# A helical minibinder against OHCU decarboxylase

The starting design is a three-helix binder of 80 residues. Its target is 2-oxo-4-hydroxy-4-carboxy-5-ureidoimidazoline (OHCU) decarboxylase from the Alteromonas/Salinimonas group.

Target sequence: MTLEQLNTLSVPGARQWFSQACAAKSWISMMVENRPYADKQQLLEHAERYWQKMHKNDYLEAFAAHPMIGDFSAFSTSDDAFLQHSAYEQQQAAAARDDTLQALKQLNSAYLKKHGFIFIVYAKGLSAETLLQQLQSRLENTTEAEITNAAQHQLDIALSRINANLGASPTV

Starting design: SENKEIIKEAILLIIEATSLPPREAYRILKYARRILRRFLRRNRRGDDDDVEQARELLREVERLLRWYRRQIRRLERQAQ

All structures and outcomes described here are computed, and none has been confirmed by experiment.

The binder meets the target mainly through helices 1 and 3. Helix 1 runs from Lys8, paired with the target's Asp98 and Glu129, through a nonpolar stretch to a loop beside target Arg161. Helix 3 passes target Leu101 and Lys105, lays Trp67 against target residues Ala65 to Pro67, and ends near target Gln16. Each design below makes one replacement in the incumbent, the best binder so far.

## The middle of helix 1 and the target's Lys105

Relative to the incumbent, lysine in place of Ile15 makes the predicted interaction with the target weaker. The isoleucine, on helix 1, rests among the target's Ile69, Ala123 and Leu131. Lysine keeps the latter two neighbours and exchanges Ile69 for Val121, so its surroundings remain nonpolar. The likely cost is that of drawing a charged group out of water without offering it a partner. Ile15 stays.

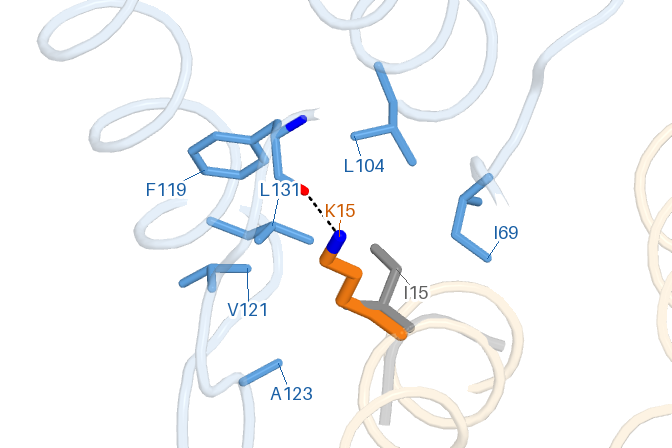
Lysine (orange) in place of binder Ile15 (gray), with target residues including Ile69, Val121, Ala123 and Leu131 in blue. Throughout, dashed lines are the polar contacts of just the one model drawn; the discussion ignores those that don't recur across predictions.

What alanine in place of Glu56 does is reduce predicted binding sharply. The glutamate extends from helix 3 across the target's Leu101 and Lys105 and forms a salt bridge with the lysine. Alanine makes no lasting contact, and the bridge between binder Lys8 and target Asp98 also disappears. An acidic side chain plausibly suits this spot, although this design cannot separate the loss of charge from the loss of packing. The starting design remains the incumbent.

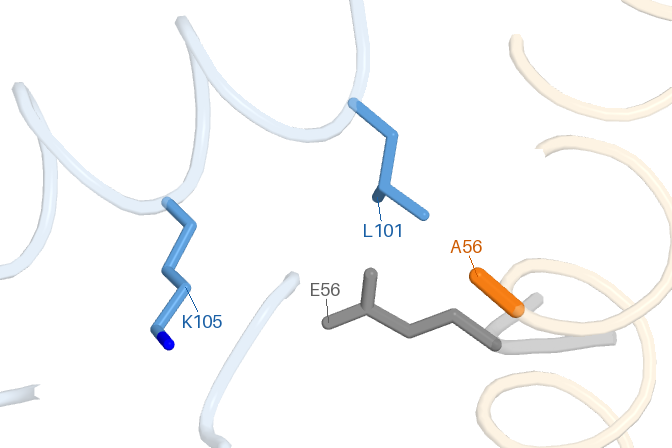
Alanine in place of binder Glu56, with target Leu101 and Lys105.

## Helix 2 and the loops at target Gly70 and Tyr122

With arginine in place of Ile28, the binder is predicted to hold the target more tightly than the incumbent does. This position lies on helix 2, and neither side chain has any persistent contact with the target. The visible change is on helix 1, where binder Glu16 takes over from Ile15 in touching target Ala123. A small shift in how the binder sits is possible, but the contacts do not explain the gain. Arg28 is carried forward.

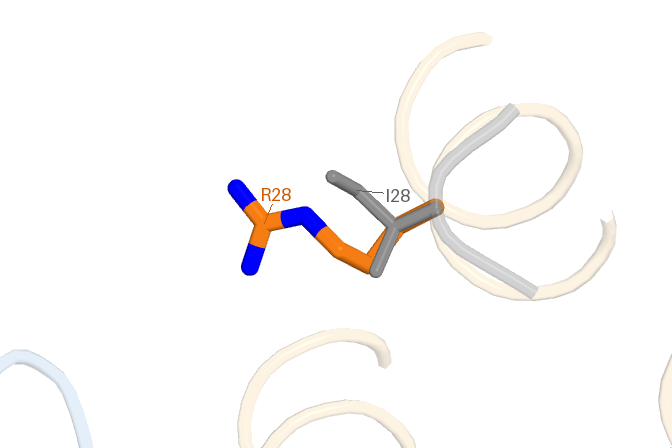
Arginine in place of binder Ile28, with no target residue near enough to be drawn.

With leucine in place of Glu60, the modelled association seems to deteriorate. The glutamate, on helix 3, forms a hydrogen bond to the backbone of target Gly70. Leucine cannot do so and leans on target Asp71 and Phe72 instead. Elsewhere, binder Ile11 gains target Leu104, while binder Trp67 loses target Ala65. One reading is that a branched side chain fits this loop poorly and disturbs the seating of the helix. Glu60 is retained.

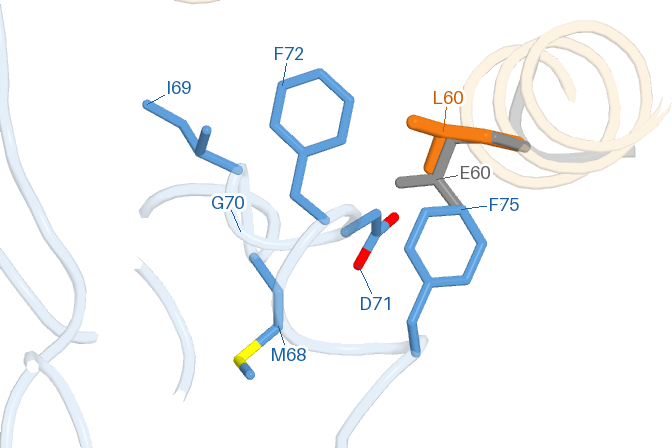
Leucine in place of binder Glu60, beside target residues including Gly70, Asp71 and Phe72.

The predicted consequence of asparagine in place of Ser19 is strengthened binding. At the end of helix 1, the serine simply touches target Tyr122. Asparagine keeps that contact, reaches target Ile157, and forms hydrogen bonds to the backbone of target Val121 and Ala123, while its own backbone bonds to target Arg161.

A loop often leaves some of its peptide groups free, and a side-chain amide can both donate and accept hydrogen bonds. Asparagine probably has the reach to satisfy groups that serine falls short of. Asn19 joins Arg28 in the incumbent.

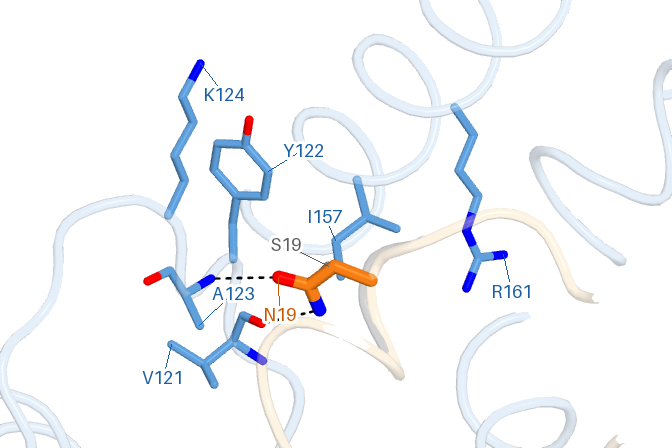
Asparagine in place of binder Ser19, with target Val121, Tyr122, Ala123, Ile157 and Arg161.

## The polar edge of helix 3

Compared with the incumbent, tyrosine in place of Arg63 makes the computed interaction neither stronger nor weaker. The arginine donates a hydrogen bond to the backbone of target Met68, whereas tyrosine only grazes target Met68 and Asp71. That bond apparently adds little net stability, as is common where water can substitute. Arg63 stays.

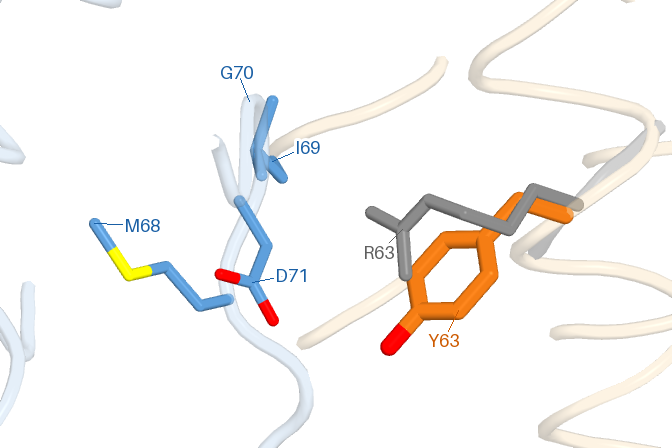
Tyrosine in place of binder Arg63, beside the target loop from Met68 to Asp71.

Methionine in place of Glu60 essentially leaves predicted binding as it was. Methionine lies against target Gly70 without the glutamate's hydrogen bond, and binder Arg63 loses its bond to target Met68 as well. The penalty for leucine at this position is therefore unlikely to come from the missing hydrogen bond alone. Shape is a better candidate, since glutamate and methionine both have flexible stems that may adapt to the loop. The incumbent keeps Glu60.

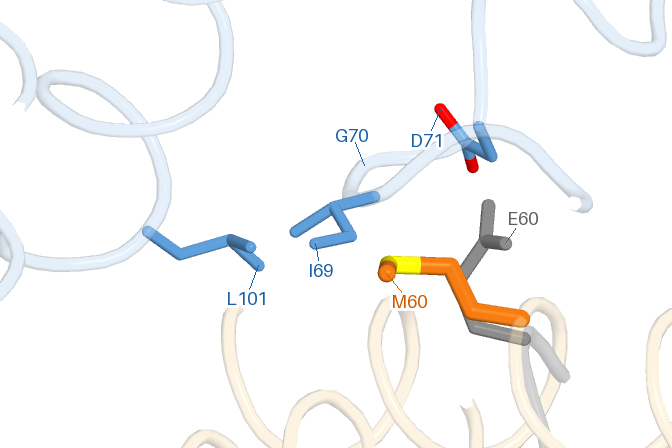
Methionine in place of binder Glu60, with target Ile69, Gly70, Asp71 and Leu101.

With methionine in place of Asp49, the binder is expected to grip about as tightly as the incumbent. The aspartate, early in helix 3, has no regular partner on the target. Methionine reaches target Arg97 and Asp99, but these charged residues presumably offer little nonpolar surface to bury. An added contact need not add stability, and the replacement is not kept.

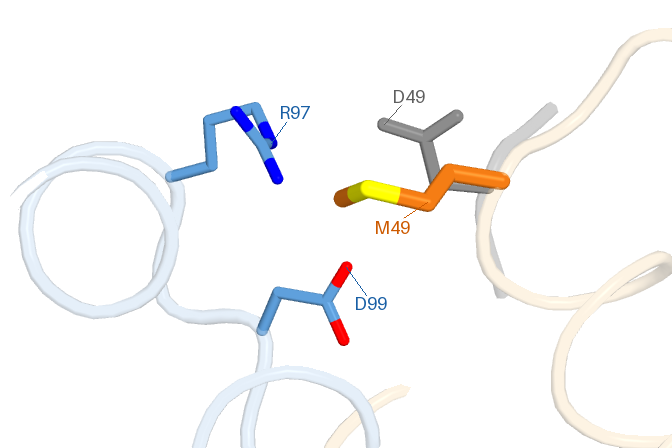
Methionine in place of binder Asp49, with target Arg97 and Asp99.

## The nonpolar face of helix 1 and the adjoining loop

With isoleucine in place of Leu12, the predicted association seems to hold. Both isomers sit against the target's Ser127 and Ala128, and isoleucine also meets target Leu131. The site appears indifferent to where the side chain branches, and Leu12 remains.

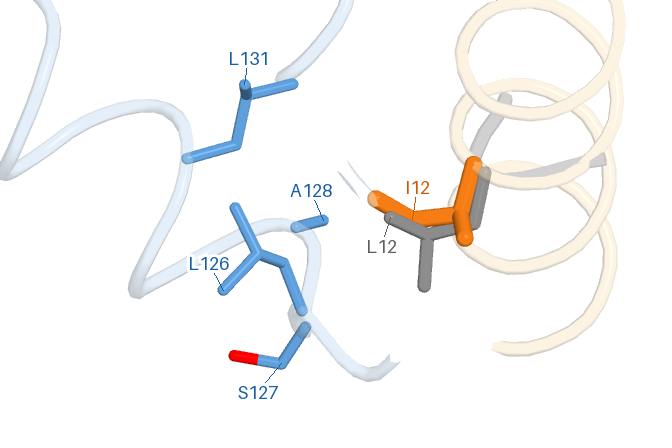
Isoleucine in place of binder Leu12, with target Leu126, Ser127, Ala128 and Leu131.

The computed result of phenylalanine in place of Leu20 is preserved binding. In the loop after helix 1, the leucine engages target Arg161 through a backbone hydrogen bond. Phenylalanine only brushes that arginine. The backbones of binder Thr18 and Asn19 still bond to it, which may be why the loss is tolerated. The incumbent is unchanged.

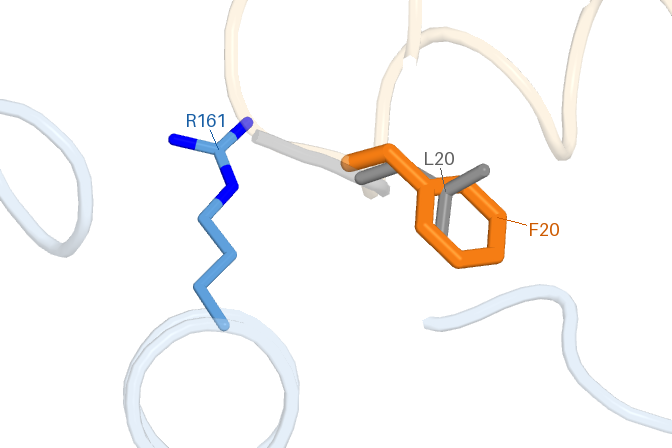
Phenylalanine in place of binder Leu20, beside target Arg161.

Relative to the incumbent, tryptophan in place of Ile15 makes the modelled interaction no stronger and no weaker. In the incumbent, the isoleucine touches target Leu104 and Leu131. The larger indole adds target Ile69, Asn108 and Val121, and binder Ile11 also comes against Leu104. Taken with the lysine design, this suggests a site that accepts bulk without rewarding it and is ill suited to a positive charge. Ile15 is kept.

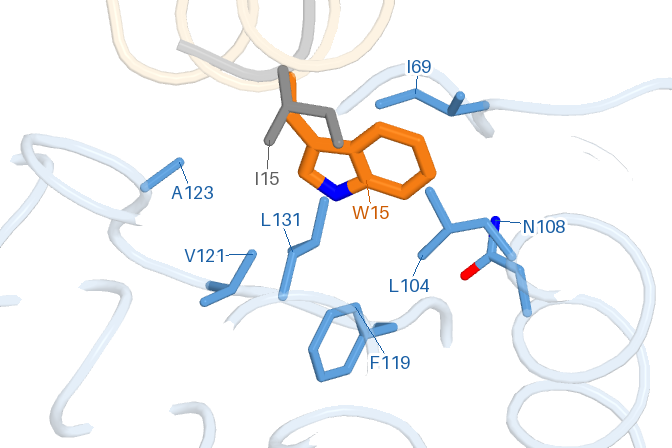
Tryptophan in place of binder Ile15, among target residues including Ile69, Leu104, Asn108, Val121 and Leu131.

What asparagine in place of Leu12 does, in effect, is leave predicted binding where it was. The leucine's packing on target Ser127 and Ala128 dwindles to a glancing contact with Ala128. Binder Lys4 parts from target Asp98, and binder Lys8 loses both target Ala128 and its salt bridge to Glu129. Meanwhile, binder Ile15 gains target Ala128, binder Glu60 gains target Leu101, and binder Glu56 approaches the like charge of target Asp99. Either these changes offset one another or the start of helix 1 bears little load. Leu12 stays.

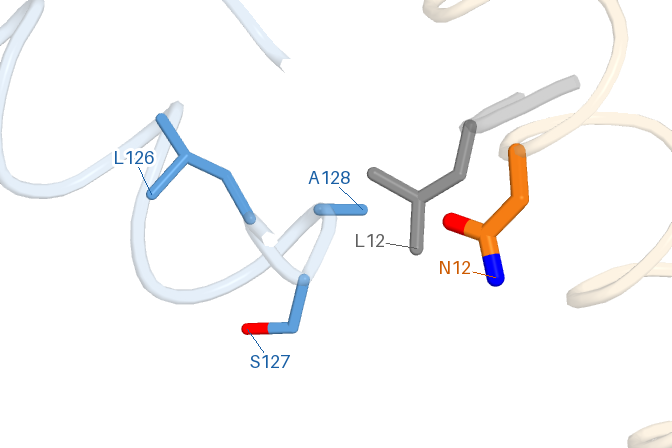
Asparagine in place of binder Leu12, with target Leu126, Ser127 and Ala128.

## Around target Lys105, Gln16 and Ala123

With aspartate in place of Glu56, the binder is predicted to hold on about as firmly as the incumbent does. In the incumbent, the glutamate lies on target Leu101 and Lys105, forms the salt bridge with Lys105, and hydrogen-bonds to target Gln102. The shorter aspartate scarcely reaches Leu101 and Lys105, yet avoids the large penalty seen with alanine. The inference is that a negative charge near the lysine matters more than close contact, since electrostatic attraction acts over a distance. The comparison is imperfect because the alanine was placed in an earlier incumbent. Glu56 is retained.

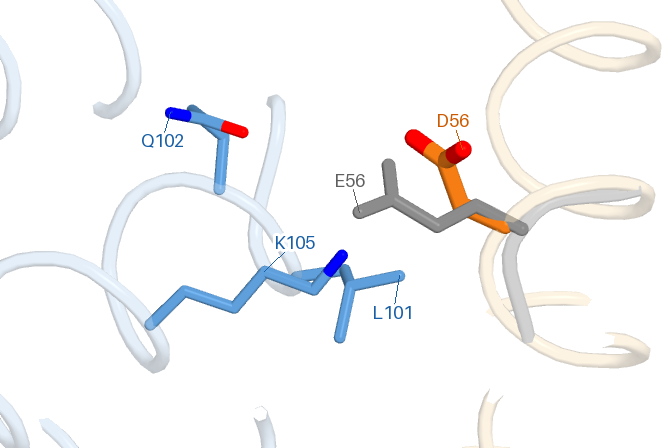
Aspartate in place of binder Glu56, with target Leu101, Gln102 and Lys105.

With threonine in place of Gln78, the computed association appears steady. Near the end of helix 3, either residue touches target Gln16, although with threonine the backbone of binder Leu75 loses its hydrogen bond to that glutamine. This margin of the interface seems forgiving, and the replacement is not adopted.

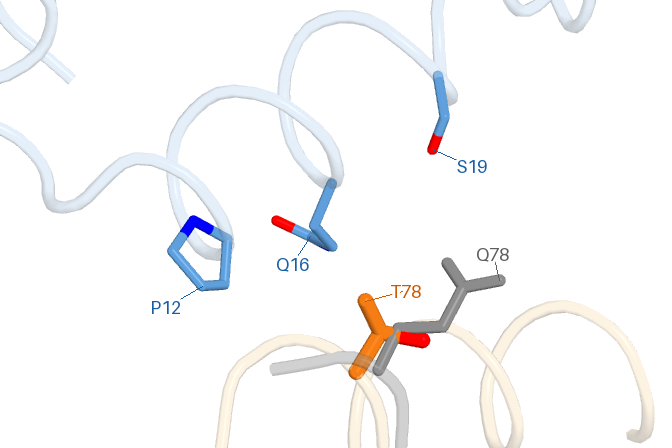
Threonine in place of binder Gln78, with target Pro12, Gln16 and Ser19.

The consequence of glutamine in place of the binder's Glu16 is unchanged predicted binding. Both side chains extend from helix 1 to target Ala123, and the amide adds a hydrogen bond to that residue's backbone. The new bond may only repay the cost of displacing water. Glu16 remains.

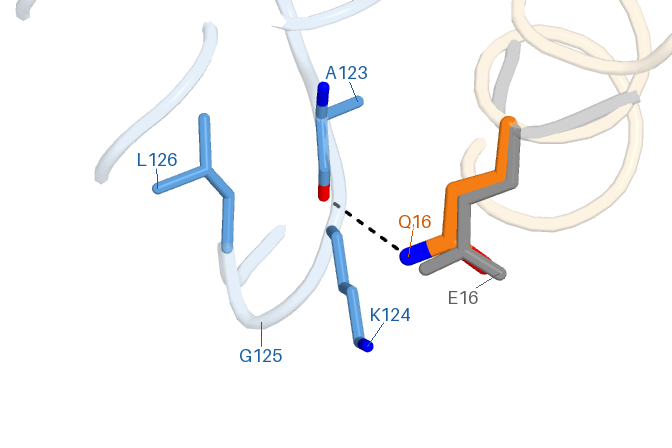
Glutamine in place of binder Glu16, beside the target loop from Ala123 to Leu126.

## The interface as a whole

The best design carries arginine in place of Ile28 and asparagine in place of Ser19. It is predicted to bind far better than the starting design, and its interface is modelled with confidence.

Final design: SENKEIIKEAILLIIEATNLPPREAYRRLKYARRILRRFLRRNRRGDDDDVEQARELLREVERLLRWYRRQIRRLERQAQ

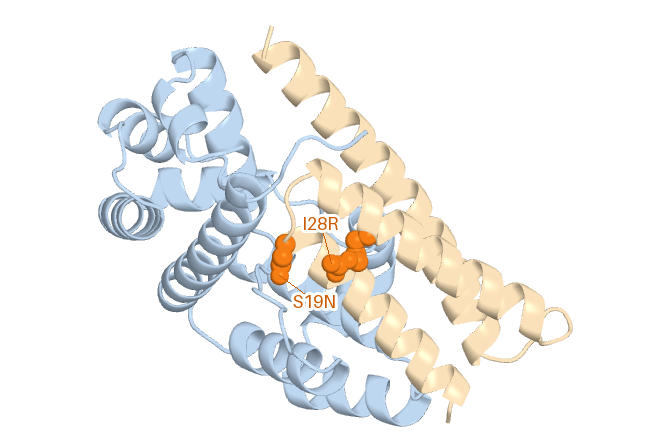
The final complex, with the target pale blue, the binder pale orange, and binder Asn19 and Arg28 as orange spheres.

The predictions favor asparagine at binder position 19, where it bonds to the backbone of target Val121 and Ala123, and an acidic residue at position 56, facing target Lys105. They favor a nonpolar side chain at position 15, near target Leu131, and a flexible one such as glutamate or methionine at position 60, beside target Gly70. Arginine is preferred to isoleucine at position 28, for reasons the contacts do not reveal. The packing of binder Ile11, Pro21 and Trp67 is present in both the starting and final designs, but its importance is untested.

Binder positions 12, 16, 20, 49, 63 and 78 tolerate the replacements tried, with no predicted gain even where contacts are added. The choices the predictions disfavor are lysine in the nonpolar site at position 15, leucine at position 60 and, above all, alanine in place of the acid at position 56.